A methionine on one of the helices of bacterial alkaline-shock protein marks the site for this nanobody. Around it lies a patch of nonpolar side chains, bordered by arginines and a glutamate.

Target sequence: MVAHSRPPGKTTVAPEVLVTIARLTTLGIPGVNRLATYPGEVNRLFDRGASEGVKINVEDDKVYIDIYVILNRDVNVREVARNIQAQVARAITEMVGMEVGRVNVHIEDIQY

Starting nanobody: EVQLVESGGGLVQAGGSLRLSCVASGITIEDELLAWYRQPPGNERDWVATIGRSETLYADSVKGRFTVSRDNAKNTLYLQMNSLEPEDTATYYCWDNRYNIWGQGTLVTVSS

The predicted pose of the binder on its target:
Amino acid sequence: MVAHSRPPGKTTVAPEVLVTIARLTTLGIPGVNRLATYPGEVNRLFDRGASEGVKINVEDDKVYIDIYVILNRDVNVREVARNIQAQVARAITEMVGMEVGRVNVHIEDIQY
Amino acid sequence: EVQLVESGGGLVQAGGSLRLSCVASGITIEDELLAWYRQPPGNERDWVATIGRSETLYADSVKGRFTVSRDNAKNTLYLQMNSLEPEDTATYYCWDNRYNIWGQGTLVTVSS
Repeated sequence: MVAHSRPPGKTTVAPEVLVTIARLTTLGIPGVNRLATYPGEVNRLFDRGASEGVKINVEDDKVYIDIYVILNRDVNVREVARNIQAQVARAITEMVGMEVGRVNVHIEDIQY
Repeated sequence: EVQLVESGGGLVQAGGSLRLSCVASGITIEDELLAWYRQPPGNERDWVATIGRSETLYADSVKGRFTVSRDNAKNTLYLQMNSLEPEDTATYYCWDNRYNIWGQGTLVTVSS
């Protein structure tokens, strides 16, 4: 019987931590006003991020992220979206070491 | 030009405390996603702590001992390290996610 604890390894990351990383990263990007908040019908584990503007799905050891945002007026929408995609993917990879499969950005509104 | 400069490292006995600083120039750190990493001698760089607009995250190995904070007026990121252990010996780096910029590091040595 091998009852030893495993050697220390990489940090185990709860899905809520992934949502938090995505939210914090997105809110720091110039041109982002806020995350779009939806009144959710169901607050399931995989759908919790949608009510907070982030939906996370982990499949085949890859992270798939959907981010729902409201942007400031007079911004280059395509540039902001690319920044969100790149910076969220980088943050996940660098902070938790997981591979990102896709980051989808959904522009729900423009403020003003 | 974006620069991050760490300071505050040094030699400290186990159980002691140190406060690291990371002064940013060329960017305003308010709302930025910023992180501390460390590289133990002969090992890979490990994530330590992240600060965003309203939340902080910590690696399990440092929770309760380390505190990340920022002073927007001084454009400076801090890492308060308490209850230091020999395993905390490493070069500590600050990182800005938006520009993917790393500082040059500050060495922390914890002796028994």

Every structure here is modelled, and every binding outcome is a prediction drawn from that model, not a measurement. Numbering runs sequentially along each chain, not by an antibody scheme. Each step modifies the reference, meaning the best design so far.

## Step 1: All three loops

The binder's Leu33 (CDR1) rests on target Leu24 and Thr25, Ser54 (CDR2) grazes target Arg23 and Leu24, and Asn100 (CDR3) meets target Arg90. What do L33D, S54K and N100P do to affinity?

They sharply reduce predicted affinity, leaving no reliable pose. A charge against nonpolar surface or a proline constraining the loop could be responsible.

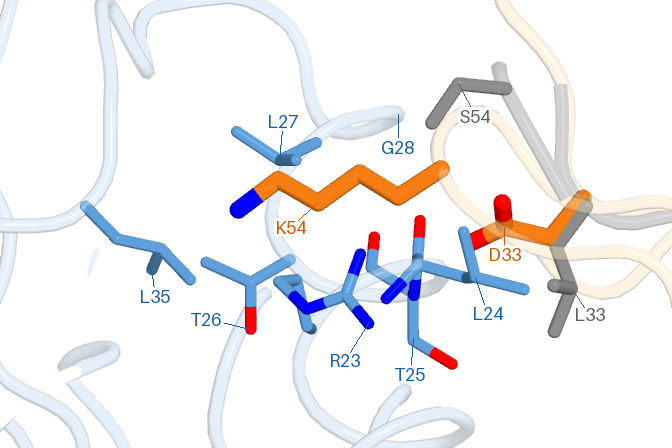
L33D and S54K overlaid on the earlier pose near target Arg23, Leu24 and Thr25, with old side chains gray, new ones orange and target residues blue. The close-ups each come from a single predicted structure, whose polar contacts are dashed; the text counts only contacts that most of the models share.

## Step 2: Along CDR3

Binder Asn97 hydrogen-bonds to target Gln87 and Arg90, Arg98 lies against target Pro30 and Gln87, and Asn100 touches target Arg90. Would a variant with N97F, R98A and N100D bind better or worse?

Worse than the reference, the model predicts. Its placement is uncertain, and no single replacement can be blamed.

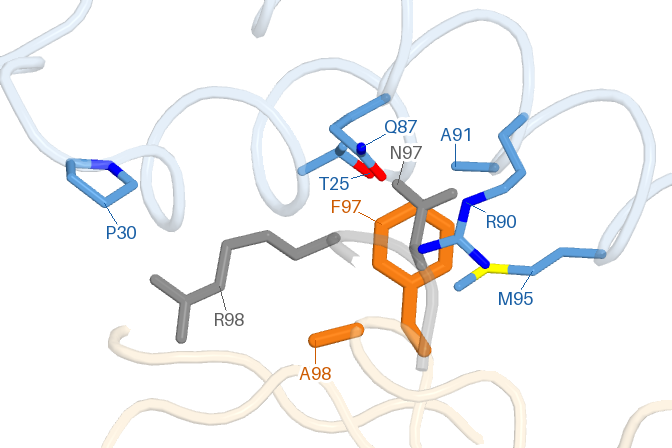
N97F and R98A beside target Pro30, Gln87 and Arg90.

## Step 3: A leucine and two charges

Binder Glu55 (CDR2) forms a salt bridge with target Arg23, while binder Leu33 and Arg98 keep their starting contacts. In the model, do L33M, E55F and R98T tighten or loosen the complex?

They loosen it greatly, and no dependable pose emerges. Losing the salt bridge is one plausible cause.

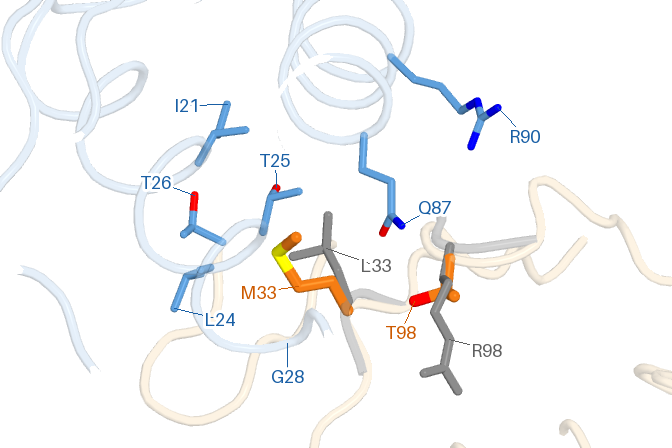
L33M and R98T overlaid on the earlier pose near target Leu24, Thr25 and Gln87.

## Step 4: Positions 31, 57 and 100

Binder Asp31 (CDR1) brushes target Gly28, Leu57 (CDR2) sits on target Thr20 and Ile21, and Asn100 meets target Arg90. How do D31L, L57I and N100Y affect affinity?

Predicted affinity falls steeply. With no trustworthy pose, contacts cannot explain why. The starting design remains the reference.

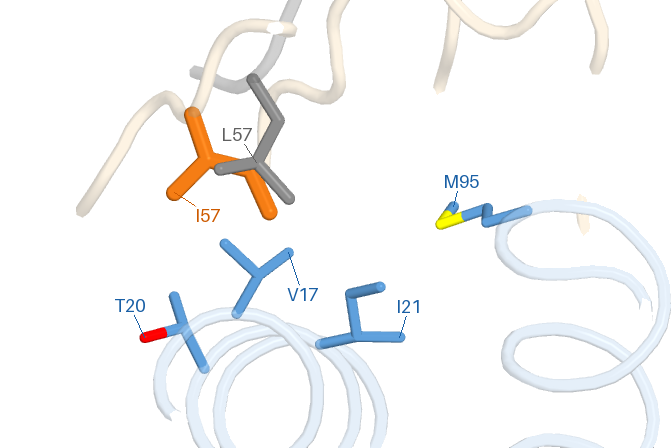
L57I beside target Val17, Thr20 and Ile21.

## Step 5: Positions 57 and 97

Binder Leu57 covers target Thr20 and Ile21, and Asn97 hydrogen-bonds to the backbone of target Gln87 and to Arg90. Would L57V with N97F bind better or worse?

Better, by prediction, and this variant becomes the reference. The pose shifts, placing Val57 on target Val17 and Thr20. Phe97 keeps a backbone hydrogen bond to target Arg90 and nestles among Thr25, Gln87, Arg90, Ala91 and Met95. Binder Leu33 and Trp95 also reach target Met95, while contacts elsewhere lapse, including Arg98 with target Pro30.

The ring probably buries nonpolar surface that asparagine cannot cover. Yet N97F was also in step 2, so its partners seem to matter.

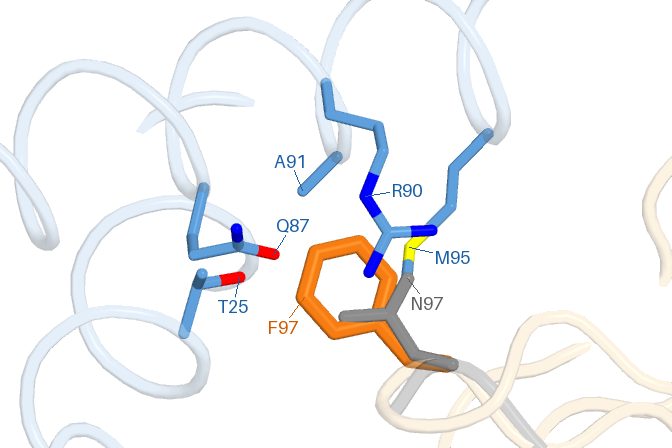
N97F among target Thr25, Arg90, Ala91 and Met95, with the old binder overlaid on the new pose.

## Step 6: Position 33

Binder Leu33 now touches target Leu24, Thr25 and Met95. Does L33S tighten or loosen the modelled complex?

It loosens it greatly, leaving no settled pose. Serine is probably too small and polar for this hydrophobic patch.

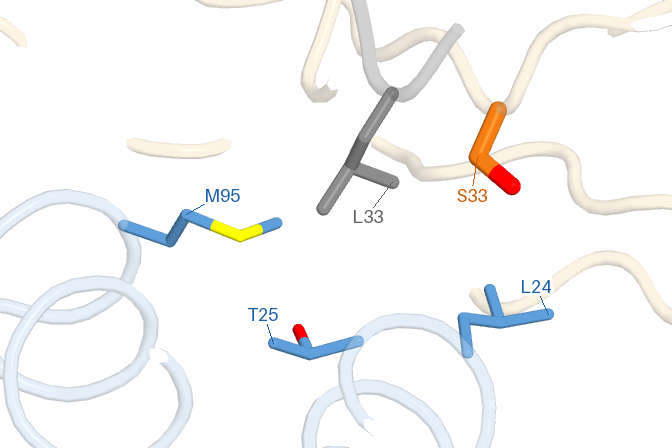
L33S beside target Leu24, Thr25 and Met95.

## Step 7: A lysine and two tyrosines

Binder Glu55 pairs with target Arg23, Val57 contacts target Val17 and Thr20, and Phe97 occupies the niche by target Ala91. What do E55K, V57Y and F97Y do to affinity?

They cut predicted affinity severely, and the pose becomes unreliable. Lysine may repel Arg23, and either tyrosine may crowd its surroundings.

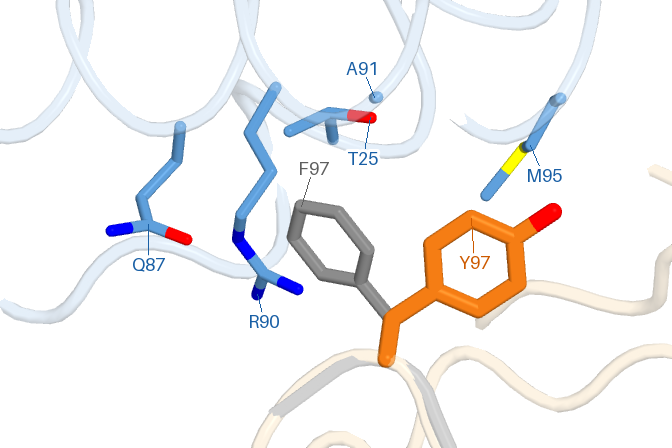
F97Y overlaid on the earlier pose near target Thr25, Ala91 and Met95.

## Step 8: CDR1 and CDR3

Binder Glu30 (CDR1) has no lasting target contact, Leu33 touches target Leu24, Thr25 and Met95, and Arg98 only skims target Arg90. Would E30K, L33V and R98A bind better or worse?

The prediction is better, and all three carry forward. Val33 keeps only target Leu24, which binder Thr50 now touches too, while Glu55 trades packing against Leu24 for Arg23. Lys30 makes no steady contact, and Ala98 still skims Arg90. A compact nonpolar valine may let its neighbours settle, though its effect is not isolated.

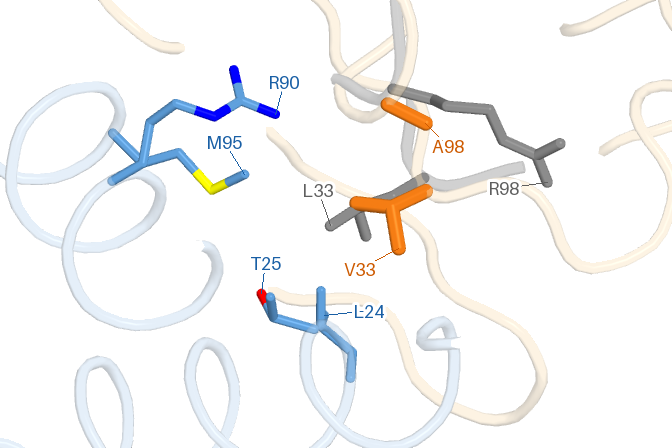
L33V and R98A with target Leu24, Thr25, Arg90 and Met95.

## Step 9: Positions 30 and 97

Binder Lys30 has no steady partner, whereas Phe97 touches target Thr25, Gln87, Arg90, Ala91 and Met95. Do K30S and F97L tighten or loosen the modelled complex?

They loosen it greatly. Leu97 loses Gln87 and Met95, and binder Val57 loses target Val17, although new hydrogen bonds form elsewhere. Leucine probably fills the niche less fully than the ring, but K30S may contribute.

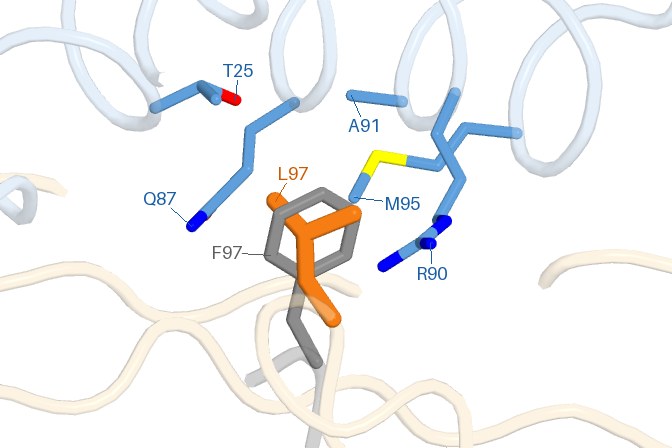
F97L among target Thr25, Gln87, Arg90, Ala91 and Met95.

## Step 10: CDR2 and CDR3

Binder Ser54 grazes target Leu27, Glu55 bridges to target Arg23, and Phe97 sits by target Ala91 and Met95. How do S54V, E55N and F97N affect affinity?

Predicted affinity drops sharply, with no reliable pose. Removing both the charge pair and the ring is the likely cost.

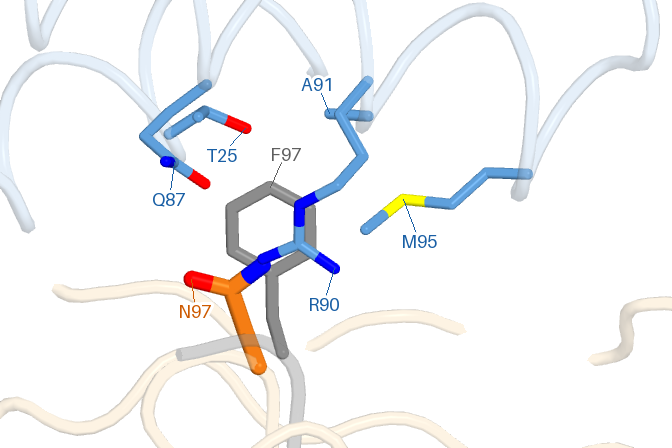
F97N overlaid on the earlier pose near target Gln87, Arg90 and Met95.

## Step 11: Position 55

Binder Glu55 lies along target Thr20 and Arg23, forming its salt bridge with the latter. Would E55L bind better or worse?

Far worse in the model, which cannot place it securely. Leucine offers packing but no charge, suggesting that the salt bridge matters.

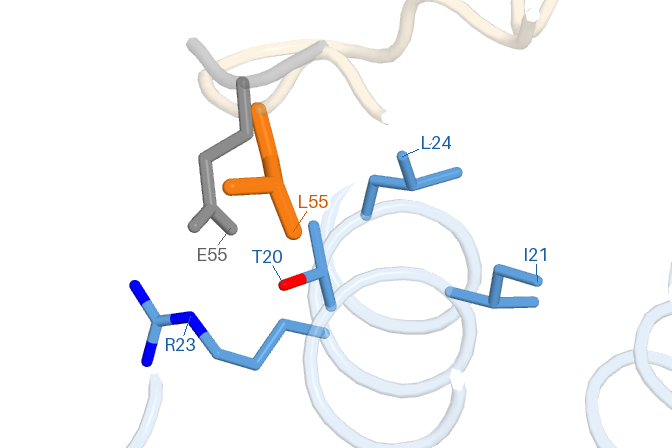
E55L overlaid on the earlier pose near target Thr20 and Arg23.

## Step 12: Position 50

Binder Thr50 (CDR2) rests against target Leu24 and Met95. Does T50R tighten or loosen the modelled complex?

It loosens it greatly, and no clear pose remains. A long, charged arginine probably cannot fit against these nonpolar residues.

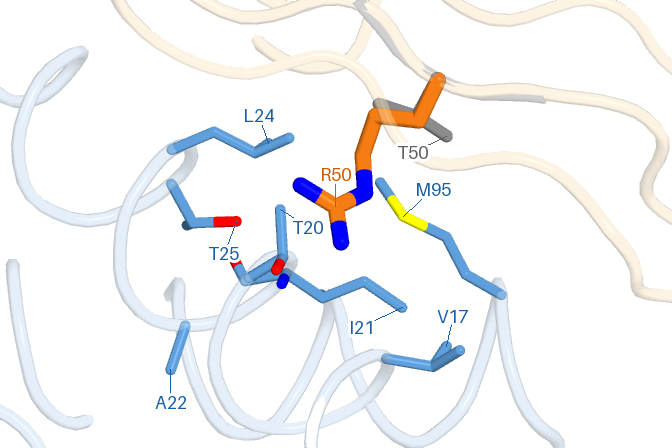
T50R overlaid on the earlier pose near target Leu24 and Met95.

## Step 13: Position 99

Binder Tyr99 (CDR3) makes no steady target contact. What does Y99R do to affinity?

It strongly reduces predicted affinity and leaves the pose uncertain. The contacts do not explain this.

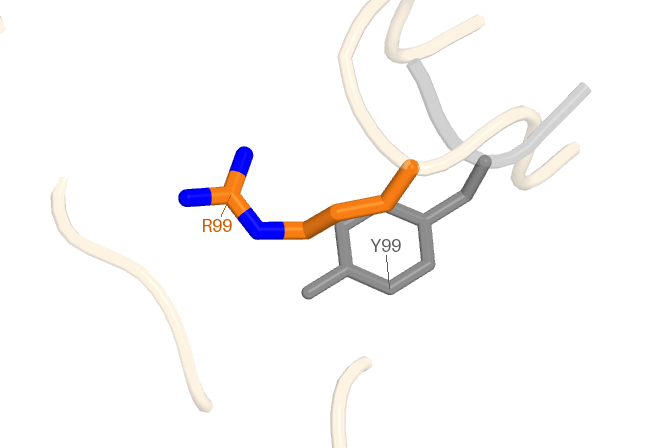
Y99R, with no target residue close enough to draw.

## Step 14: Position 32

Binder Glu32 (CDR1) also lacks a steady target partner. Would E32K bind better or worse?

It is predicted to bind better and becomes the reference. Lys32 gains no lasting contact, and framework Trp47 loses target Val17 and Ile21, so contacts offer no explanation.

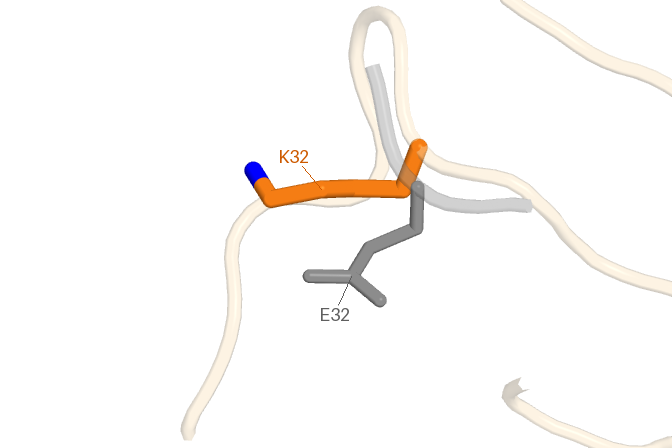
E32K, with no target residue near enough to show.

## Step 15: Along CDR2

Binder Gly52 brushes target Leu24, Val57 touches target Val17 and Thr20, and Tyr58 has no steady contact. Do G52D, V57T and Y58V tighten or loosen the modelled complex?

They loosen it greatly, with no dependable pose. New polar groups beside Leu24 and Val17 may be costly to bury.

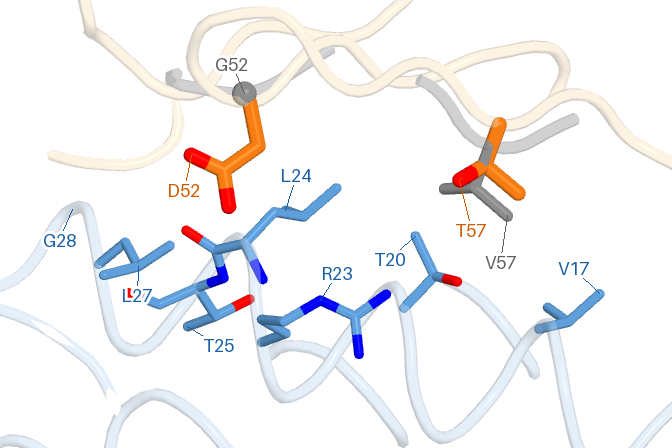
V57T and G52D overlaid on the earlier pose near target Val17, Thr20 and Leu24.

## Step 16: Positions 58, 99 and 100

Binder Tyr58 and Tyr99 have no steady target partners, and Asn100 now only grazes target Arg90. What do Y58F, Y99G and N100D do to affinity?

They raise predicted affinity, and all are kept. Phe58 brushes target Val17, Gly99 has no steady contact, and binder Trp47 regains target Val17 and Ile21. Asp100 still only grazes Arg90 but may attract its positive charge. No replacement can be credited alone.

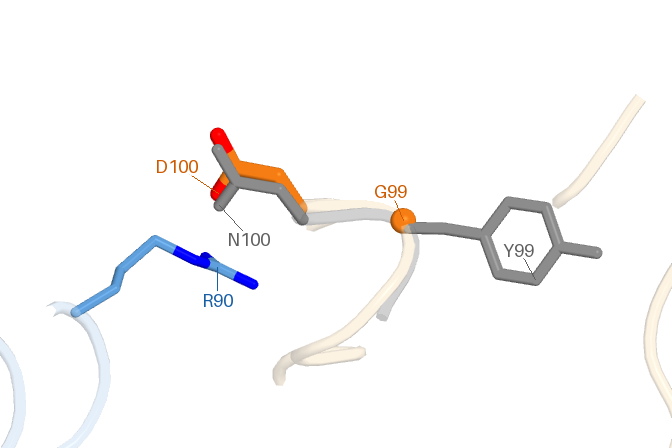
N100D and Y99G with target Arg90.

## Step 17: Three nonpolar positions

Binder Val33 touches target Leu24, Val57 covers target Val17, Thr20 and Ile21, and Phe97 lies by target Ala91 and Met95. Would V33L, V57P and F97W bind better or worse?

Far worse by prediction, with no reliable pose. Tryptophan may overfill the niche, or proline may distort CDR2.

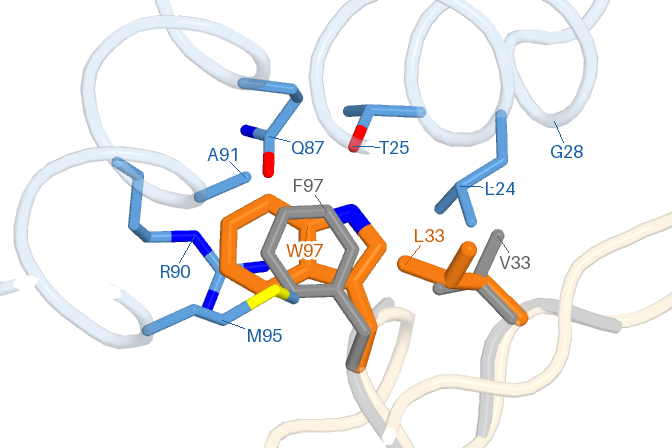
F97W and V33L overlaid on the earlier pose near target Leu24, Ala91 and Met95.

## What the predictions favor

The best design comes from step 16 and is predicted to bind far better than the start, with a confidently modelled interface. It carries E30K, E32K, L33V, L57V, Y58F, N97F, R98A, Y99G and N100D. These include all three replacements from step 2, a sign of how much context matters.

Final sequence: EVQLVESGGGLVQAGGSLRLSCVASGITIKDKVLAWYRQPPGNERDWVATIGRSETVFADSVKGRFTVSRDNAKNTLYLQMNSLEPEDTATYYCWDFAGDIWGQGTLVTVSS

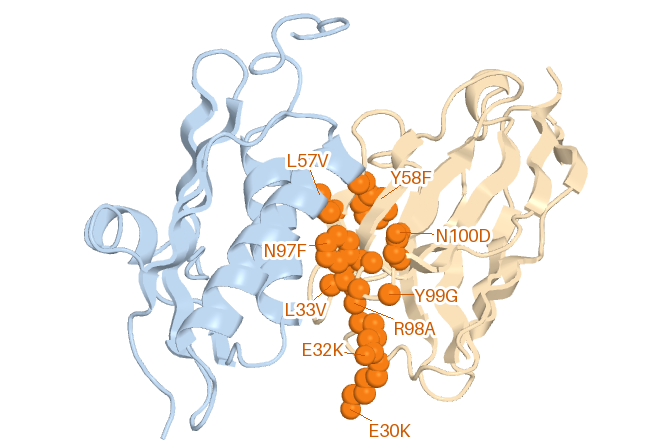
The final complex, with the target pale blue, the binder pale orange and side chains that differ from the start as orange spheres.

The predictions favor a closely fitted, largely nonpolar centre. On the binder, that means phenylalanine at 97 beside target Ala91 and Met95, compact Val33 and Thr50 against target Leu24, and Val57 and Trp47 over target Val17 and Ile21. Around it, they favor an acidic residue at 55 to pair with target Arg23. Binder Tyr37 and Arg53 hydrogen-bond to the backbones of target Glu94 and Leu27 respectively, and binder Trp95 rests on Glu94, though these three and Trp47 are never varied.

The clearest predicted things to avoid are serine at binder position 33, arginine at 50 or 99, and loss of the charge at 55. Alternatives to Phe97 and Val57 also fare poorly in the model, but are tested only alongside other replacements.